# Substitutions in a minibinder directed at RecU

The target was the bacterial Holliday junction resolvase RecU.

Target sequence: MKAVRQANRGRALEELIILANQQYRARGIAVIHKVPTAWLPIRDNTGRIVSAKVEEKAAVDFLGVYRGYPIAFDAKQCSGERIRWDRVEPHQALFLQEWEKSGGIGFIFVWFNFERFYVVPWQFWQERMQLWHKKEGPASITAIDMKPEWETKNSKEIALNYLETVDNLWPMDRRQKSDCI

Starting binder sequence: SEREKLQAKLAELKRLIAADLVDDPDLKMSAHVQKIKVTSILEDPDASDKTLAKYSSILDDLFADLKEAAAANQ

Folding the sequences together gives this model.
Amino acid sequence: MKAVRQANRGRALEELIILANQQYRARGIAVIHKVPTAWLPIRDNTGRIVSAKVEEKAAVDFLGVYRGYPIAFDAKQCSGERIRWDRVEPHQALFLQEWEKSGGIGFIFVWFNFERFYVVPWQFWQERMQLWHKKEGPASITAIDMKPEWETKNSKEIALNYLETVDNLWPMDRRQKSDCI
Amino acid sequence: SEREKLQAKLAELKRLIAADLVDDPDLKMSAHVQKIKVTSILEDPDASDKTLAKYSSILDDLFADLKEAAAANQ
Repeated sequence: MKAVRQANRGRALEELIILANQQYRARGIAVIHKVPTAWLPIRDNTGRIVSAKVEEKAAVDFLGVYRGYPIAFDAKQCSGERIRWDRVEPHQALFLQEWEKSGGIGFIFVWFNFERFYVVPWQFWQERMQLWHKKEGPASITAIDMKPEWETKNSKEIALNYLETVDNLWPMDRRQKSDCI
Repeated sequence: SEREKLQAKLAELKRLIAADLVDDPDLKMSAHVQKIKVTSILEDPDASDKTLAKYSSILDDLFADLKEAAAANQ
């Protein structure tokens, strides 16, 4: 009971994204899924499950397809006014880099200051991490420094309409406009 | 109606969030999550009375937690 409650700590943004993804799927807009965490049960000498450990951590939280484009993103919630670049781990950064090189759309989705949601393009995040590692930039970004065009708002039909922001940030000229053939 | 009950509770939740009387960041985050979820559910004209009542109950539990935390901050 207590272990389950603590494991649920910090999953608020994930819950909203899952709701939005269900709404997208129900409307035929996109198929985007939460990448499950693989757990390995730890058993005592009688075979009872007494604990669990992570067998493999997913590189990103969410994967899917939108308008023919592969989408991958990680979700970060931040209760303060600042989020550090190292909130993205090296294996996640490598995955997103390879994803974009393969033609996919990658980003970090941030819930900032309890109110504002941002789609931060992976290219921007990666560039800022590199500047920070070279001691040529700060270790973090603040709410004030977030670009207005990254902001995602709730809509009437989608609880957290982040794909509208994706449409605004990435040209979708490879999409099939006539797919009834 | 269940829809009218939930609408009234959402209005109260928005008021409590704006009053900003709670310091616990996890509880504040939960309040914002429920605000967004309930707003979306109320905008679905096909939401069942069972679903609406479920969220009314969730908001009642949240109000109890918010009031308790706000009193602790006095």

All structures and binding outcomes below were computed predictions, not measurements.

## Round 1

M29F and E43S, both in binder helix 2, were together predicted to be strongly beneficial. F29 kept the methionine's contacts with target Q77, S79, W111 and F114 and added A12 and C78, suggesting that a ring filled this partly aromatic site better. Whereas E43 had only grazed target K156, S43 packed against it and hydrogen-bonded to its backbone, to which binder S40 now also bonded. The two effects were not separated, and the variant became the template.

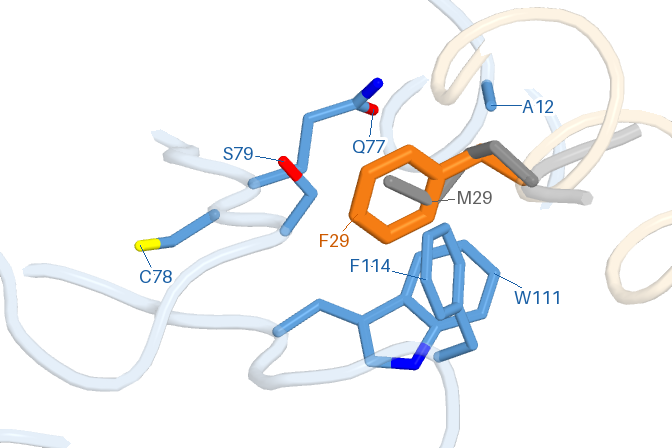
M29F with target A12, Q77, C78, S79, W111 and F114 (old side chain gray, new orange, target residues blue). Each close-up shows one of several predicted models, with close polar atoms joined by dashes; only those that persist from model to model count as bonds in the text.

## Round 2

D24G, P25G and F29Y were predicted to be deleterious in combination. Y29 hydrogen-bonded to the backbone of target C78 and S79 but lost A12, and binder loop position 24 gave up its salt bridge to target R9. Burying a hydroxyl may have been costly, and the glycines may have loosened the start of helix 2.

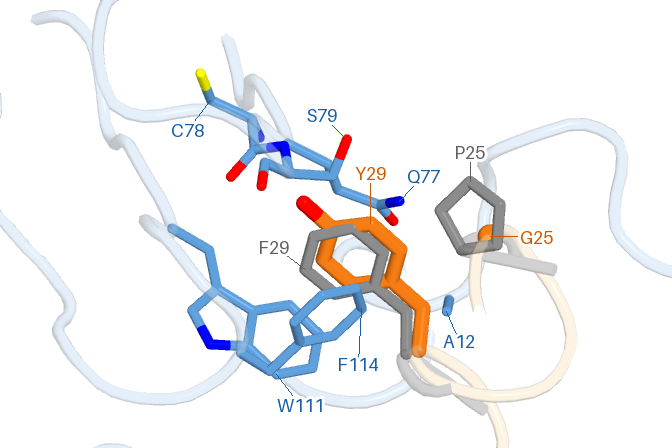
F29Y and P25G with target A12, C78, S79, W111 and F114.

## Round 3

K37L, in helix 2, was predicted to be deleterious. The lysine had formed a salt bridge with target E15 and rested on L19. Leucine touched target L16 and L19 but no longer reached E15. Binder I36 and S40 also lost target A159, and S40 its bond to K156, suggesting that the branched side chain seated the helix less well.

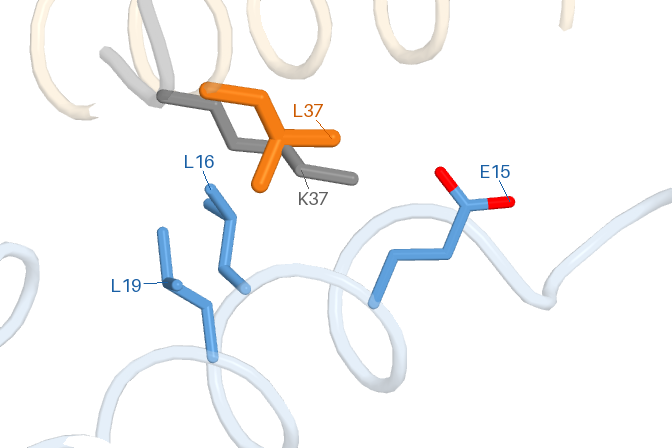
K37L with target E15, L16 and L19.

## Round 4

D65S, in helix 3, was predicted to be neutral and was not retained. It removed packing and a salt bridge with target R5, and binder D26 stopped packing against target R9. These peripheral contacts apparently contributed little.

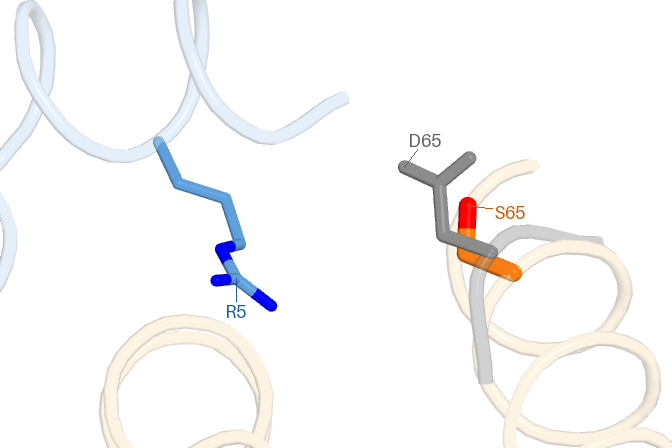
D65S with target R5.

## Round 5

Pairing P25H with K37V was predicted to be deleterious. H25 hydrogen-bonded to target S79 and packed against F114, both of which the proline had only brushed. The short V37 kept target L19 but not the E15 salt bridge. Binder F29 also lost target C78, and S40 its bond to K156. These losses seemingly outweighed any gain from the histidine.

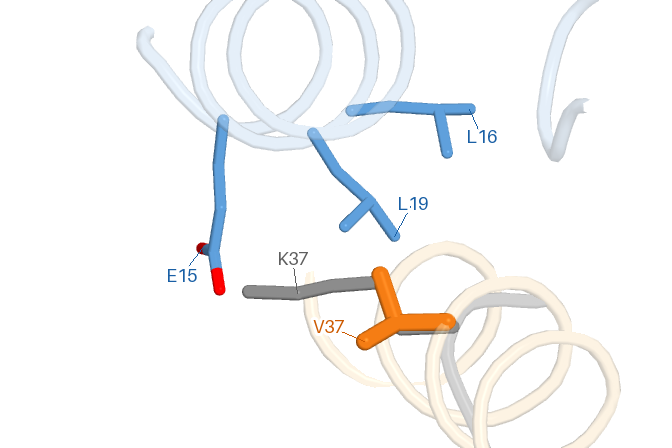
K37V with target E15, L16 and L19.

## Round 6

V33I with I36A was predicted to be strongly deleterious, and the binder could not be placed reliably. In the template, V33 lay against target A12, E15, L16 and W111, and I36 against L16, F117, N154 and A159. Crowding at the first site, a cavity at the second, or both could have disrupted this largely nonpolar face of helix 2.

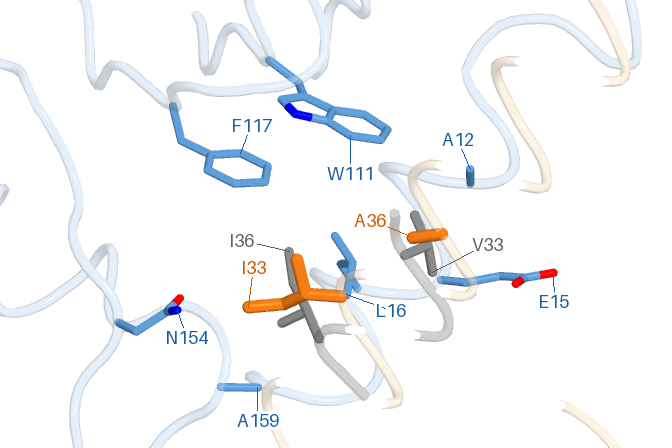
V33I and I36A with target A12, L16, W111, F117 and A159.

## Round 7

Together, V33A, K35E and S40Y were predicted to be strongly deleterious, and the binding mode changed. S40 had hydrogen-bonded to target Q23 and the K156 backbone, whereas Y40 lay among target A12, Q77, W111 and F114, the site F29 had held. A33 made only marginal contacts, and position 35 had no persistent partner before or after. The new ring plausibly drove the rearrangement, although it was not tested alone.

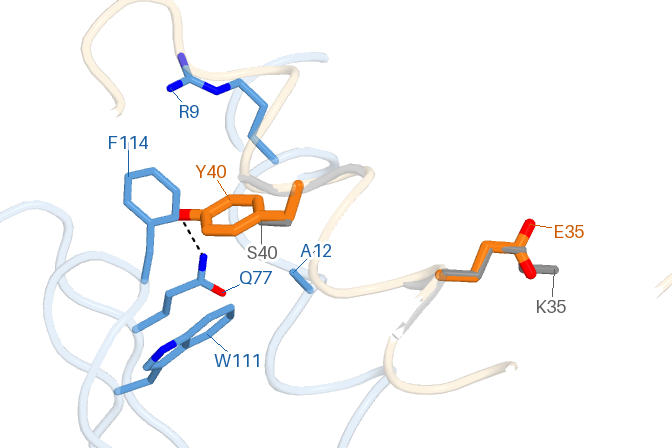
S40Y and K35E with target R9, A12, Q77, W111 and F114, the template overlaid on the variant's pose.

## Round 8

The combination of K28F, F29S and K37R was predicted to be strongly deleterious, leaving no dependable model of the complex. Serine probably left the F29 site by target W111 and F114 mostly empty. However, K28 had also touched target F114, and K37 had paired with E15, so the cause could not be assigned.

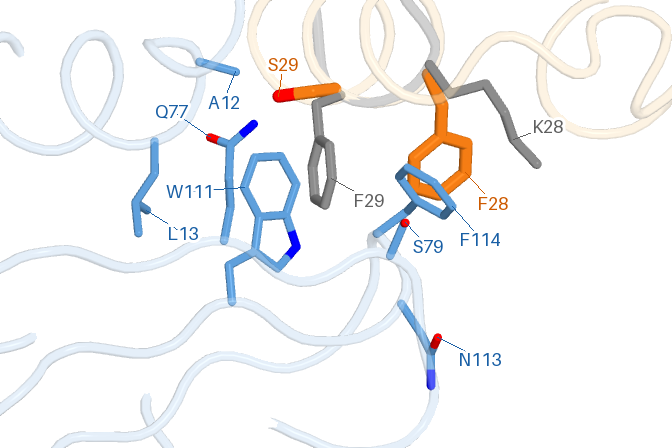
F29S and K28F overlaid on the template pose, with target Q77, S79, W111 and F114.

## Round 9

P25L plus V33Y was predicted to be strongly deleterious, and no reliable binding mode emerged. P25 had been marginal to the interface, whereas V33 sat directly against target A12, L16 and W111. A tyrosine too large for that space was the likelier explanation.

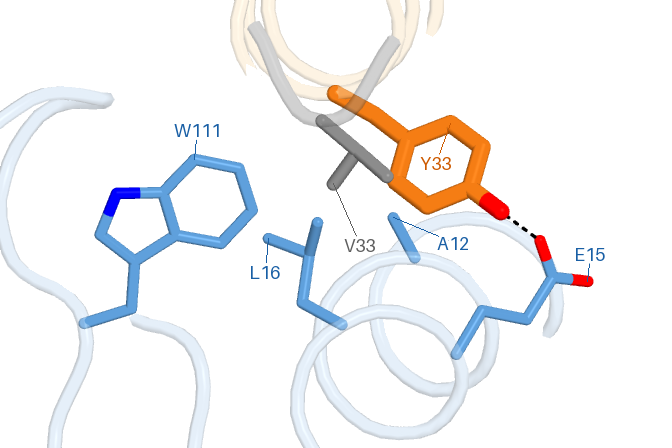
V33Y with target A12, E15, L16 and W111.

## Round 10

F29V, K37A and S40A were jointly predicted to be strongly deleterious. V29 retained only target W111 and F114, A37 lost the E15 salt bridge, and A40 lost the hydrogen bonds to Q23 and K156. Binder H32 parted from target W111, although I41 gained L19. Trimming these side chains presumably weakened the fit all along the helix.

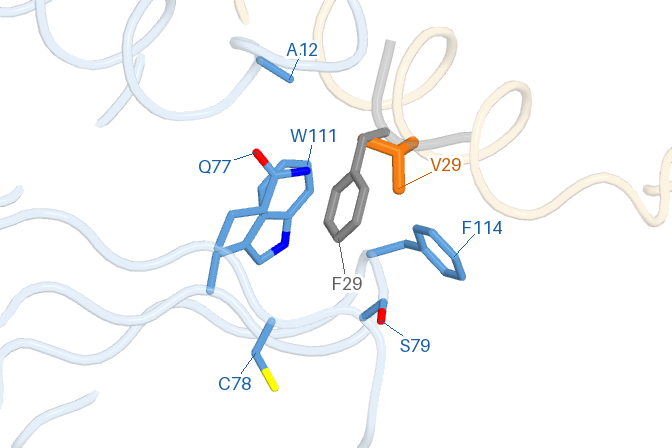
F29V with target A12, Q77, C78, S79, W111 and F114.

## Round 11

Introducing F29R, I36F and D65T was predicted to be strongly deleterious, and the binder's placement became uncertain. Because losing D65 had been tolerated in round 4, the likelier causes were a charge in the partly aromatic site around position 29 or excess bulk at position 36.

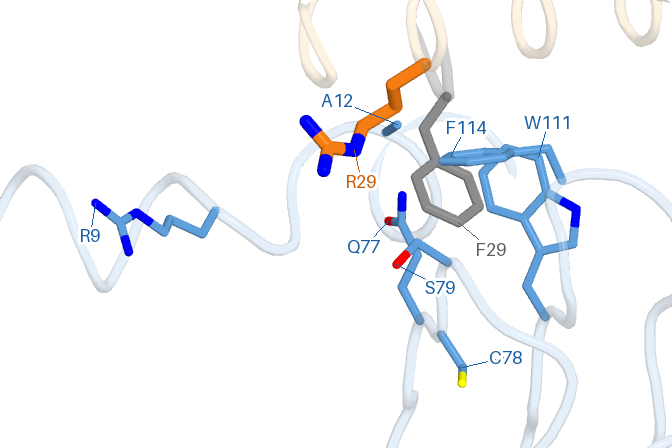
F29R with target R9, A12, Q77, W111 and F114.

## Round 12

K37M was predicted to be beneficial. Methionine gave up the salt bridge but packed against target E15, L16 and L19, and binder I41 also reached L19. Unlike leucine or valine, it stayed in contact with E15 and preserved the bond from S40 to target K156. A long, flexible, nonpolar chain thus appeared to suit this target helix. M37 was added to the template.

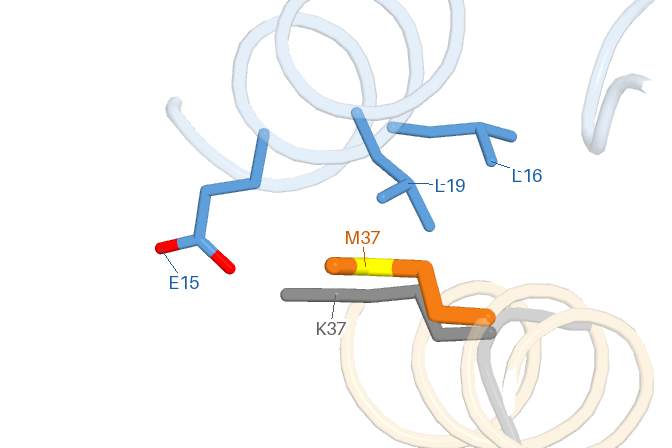
K37M with target E15, L16 and L19.

## Round 13

On its own, I36V was predicted to be strongly deleterious. Valine kept target L16 and A159 but fell short of F117 and N154. Binder S40 lost target K156 and A159, and I41 lost L19. Isoleucine's extra carbon therefore seemed to anchor this part of helix 2.

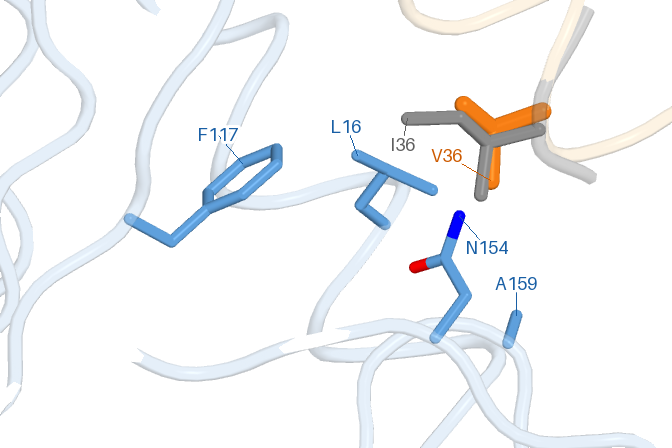
I36V with target L16, F117, N154 and A159.

## Round 14

The substitution M37Y was predicted to be strongly deleterious. Tyrosine still covered target E15, L16 and L19 and added a hydrogen bond to the E15 backbone. However, binder I36 lost target N154 and A159, and S40 its bond to K156, suggesting that the rigid ring pushed its neighbors off their sites.

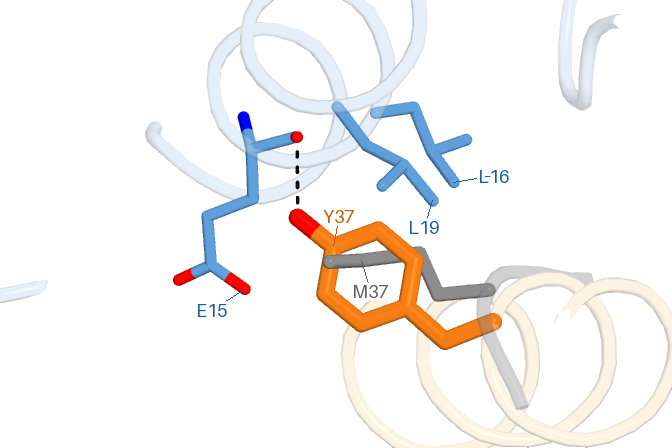
M37Y with target E15, L16 and L19.

## Round 15

I36V combined with E68G was predicted to be strongly deleterious. V36 touched only target L16, and S40 again lost K156 and A159. In helix 3, G68 lacked the glutamate's salt bridge to target K2. Given round 13, I36V was probably sufficient to explain the result.

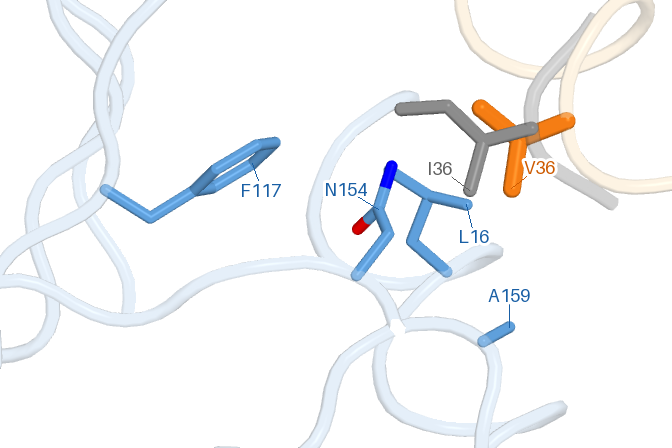
I36V beside target L16, F117, N154 and A159.

## Round 16

V33A, Q34Y and S43N were collectively predicted to be beneficial, and all entered the template. Y34 hydrogen-bonded to target E15, which Q34 had scarcely reached. Otherwise, contacts receded: A33 lost target L16, I36 lost N154, and positions 40 and 43 no longer bonded to the K156 backbone. Y34 may have compensated, but it was not isolated, and the contacts did not fully explain the gain.

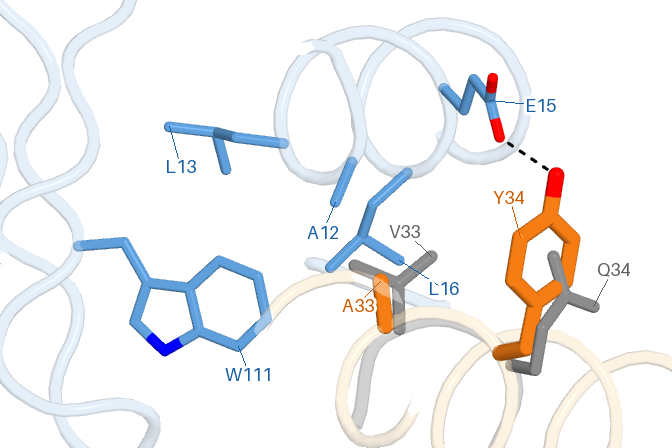
V33A and Q34Y with target A12, L13, E15, L16 and W111.

## Round 17

H32F with I36L was predicted to be deleterious. F32 contacted target W111 and F114, as the histidine had. L36 kept target L16 and F117 but exchanged A159 for N154. Side-chain shape may have mattered, but these modest changes offered no clear explanation.

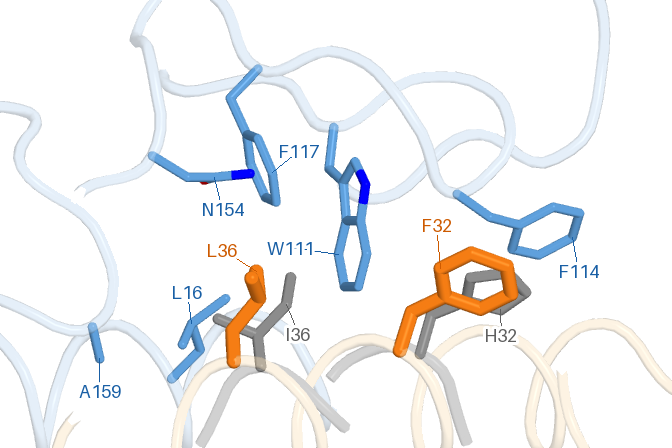
I36L and H32F with target L16, W111, F114, F117, N154 and A159.

## Final design and interface preferences

The round 16 variant was the best overall and was predicted to bind far better than the starting design. It carried M29F, V33A, Q34Y, K37M and E43N.

Final binder sequence: SEREKLQAKLAELKRLIAADLVDDPDLKFSAHAYKIMVTSILNDPDASDKTLAKYSSILDDLFADLKEAAAANQ

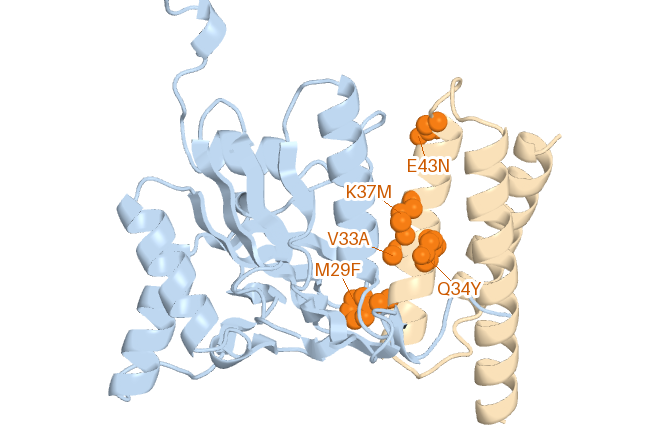
The final complex, with the target pale blue, the binder pale orange and side chains differing from the start as orange spheres.

The predictions favored a largely nonpolar face on binder helix 2, built on positions 29, 36 and 37. They favored phenylalanine at 29 against target Q77, C78, S79, W111 and F114, with binder H32 sharing the aromatic partners. Single substitutions supported isoleucine at 36, against target L16, F117 and A159, and methionine at 37, across target E15, L16 and L19. The best designs also kept a small residue at 33 by target A12 and W111, and a serine at 40 bonded to target Q23. Tyrosine at 34, bonded to target E15, was favored as part of a combination.

The predictions disfavored shortening I36 and placing leucine or tyrosine at 37. Less directly, combined substitutions argued against small, polar or charged residues at 29 and bulky ones at 33 or 40. Close steric fit generally appeared to matter more than salt bridges or additional hydrogen bonds.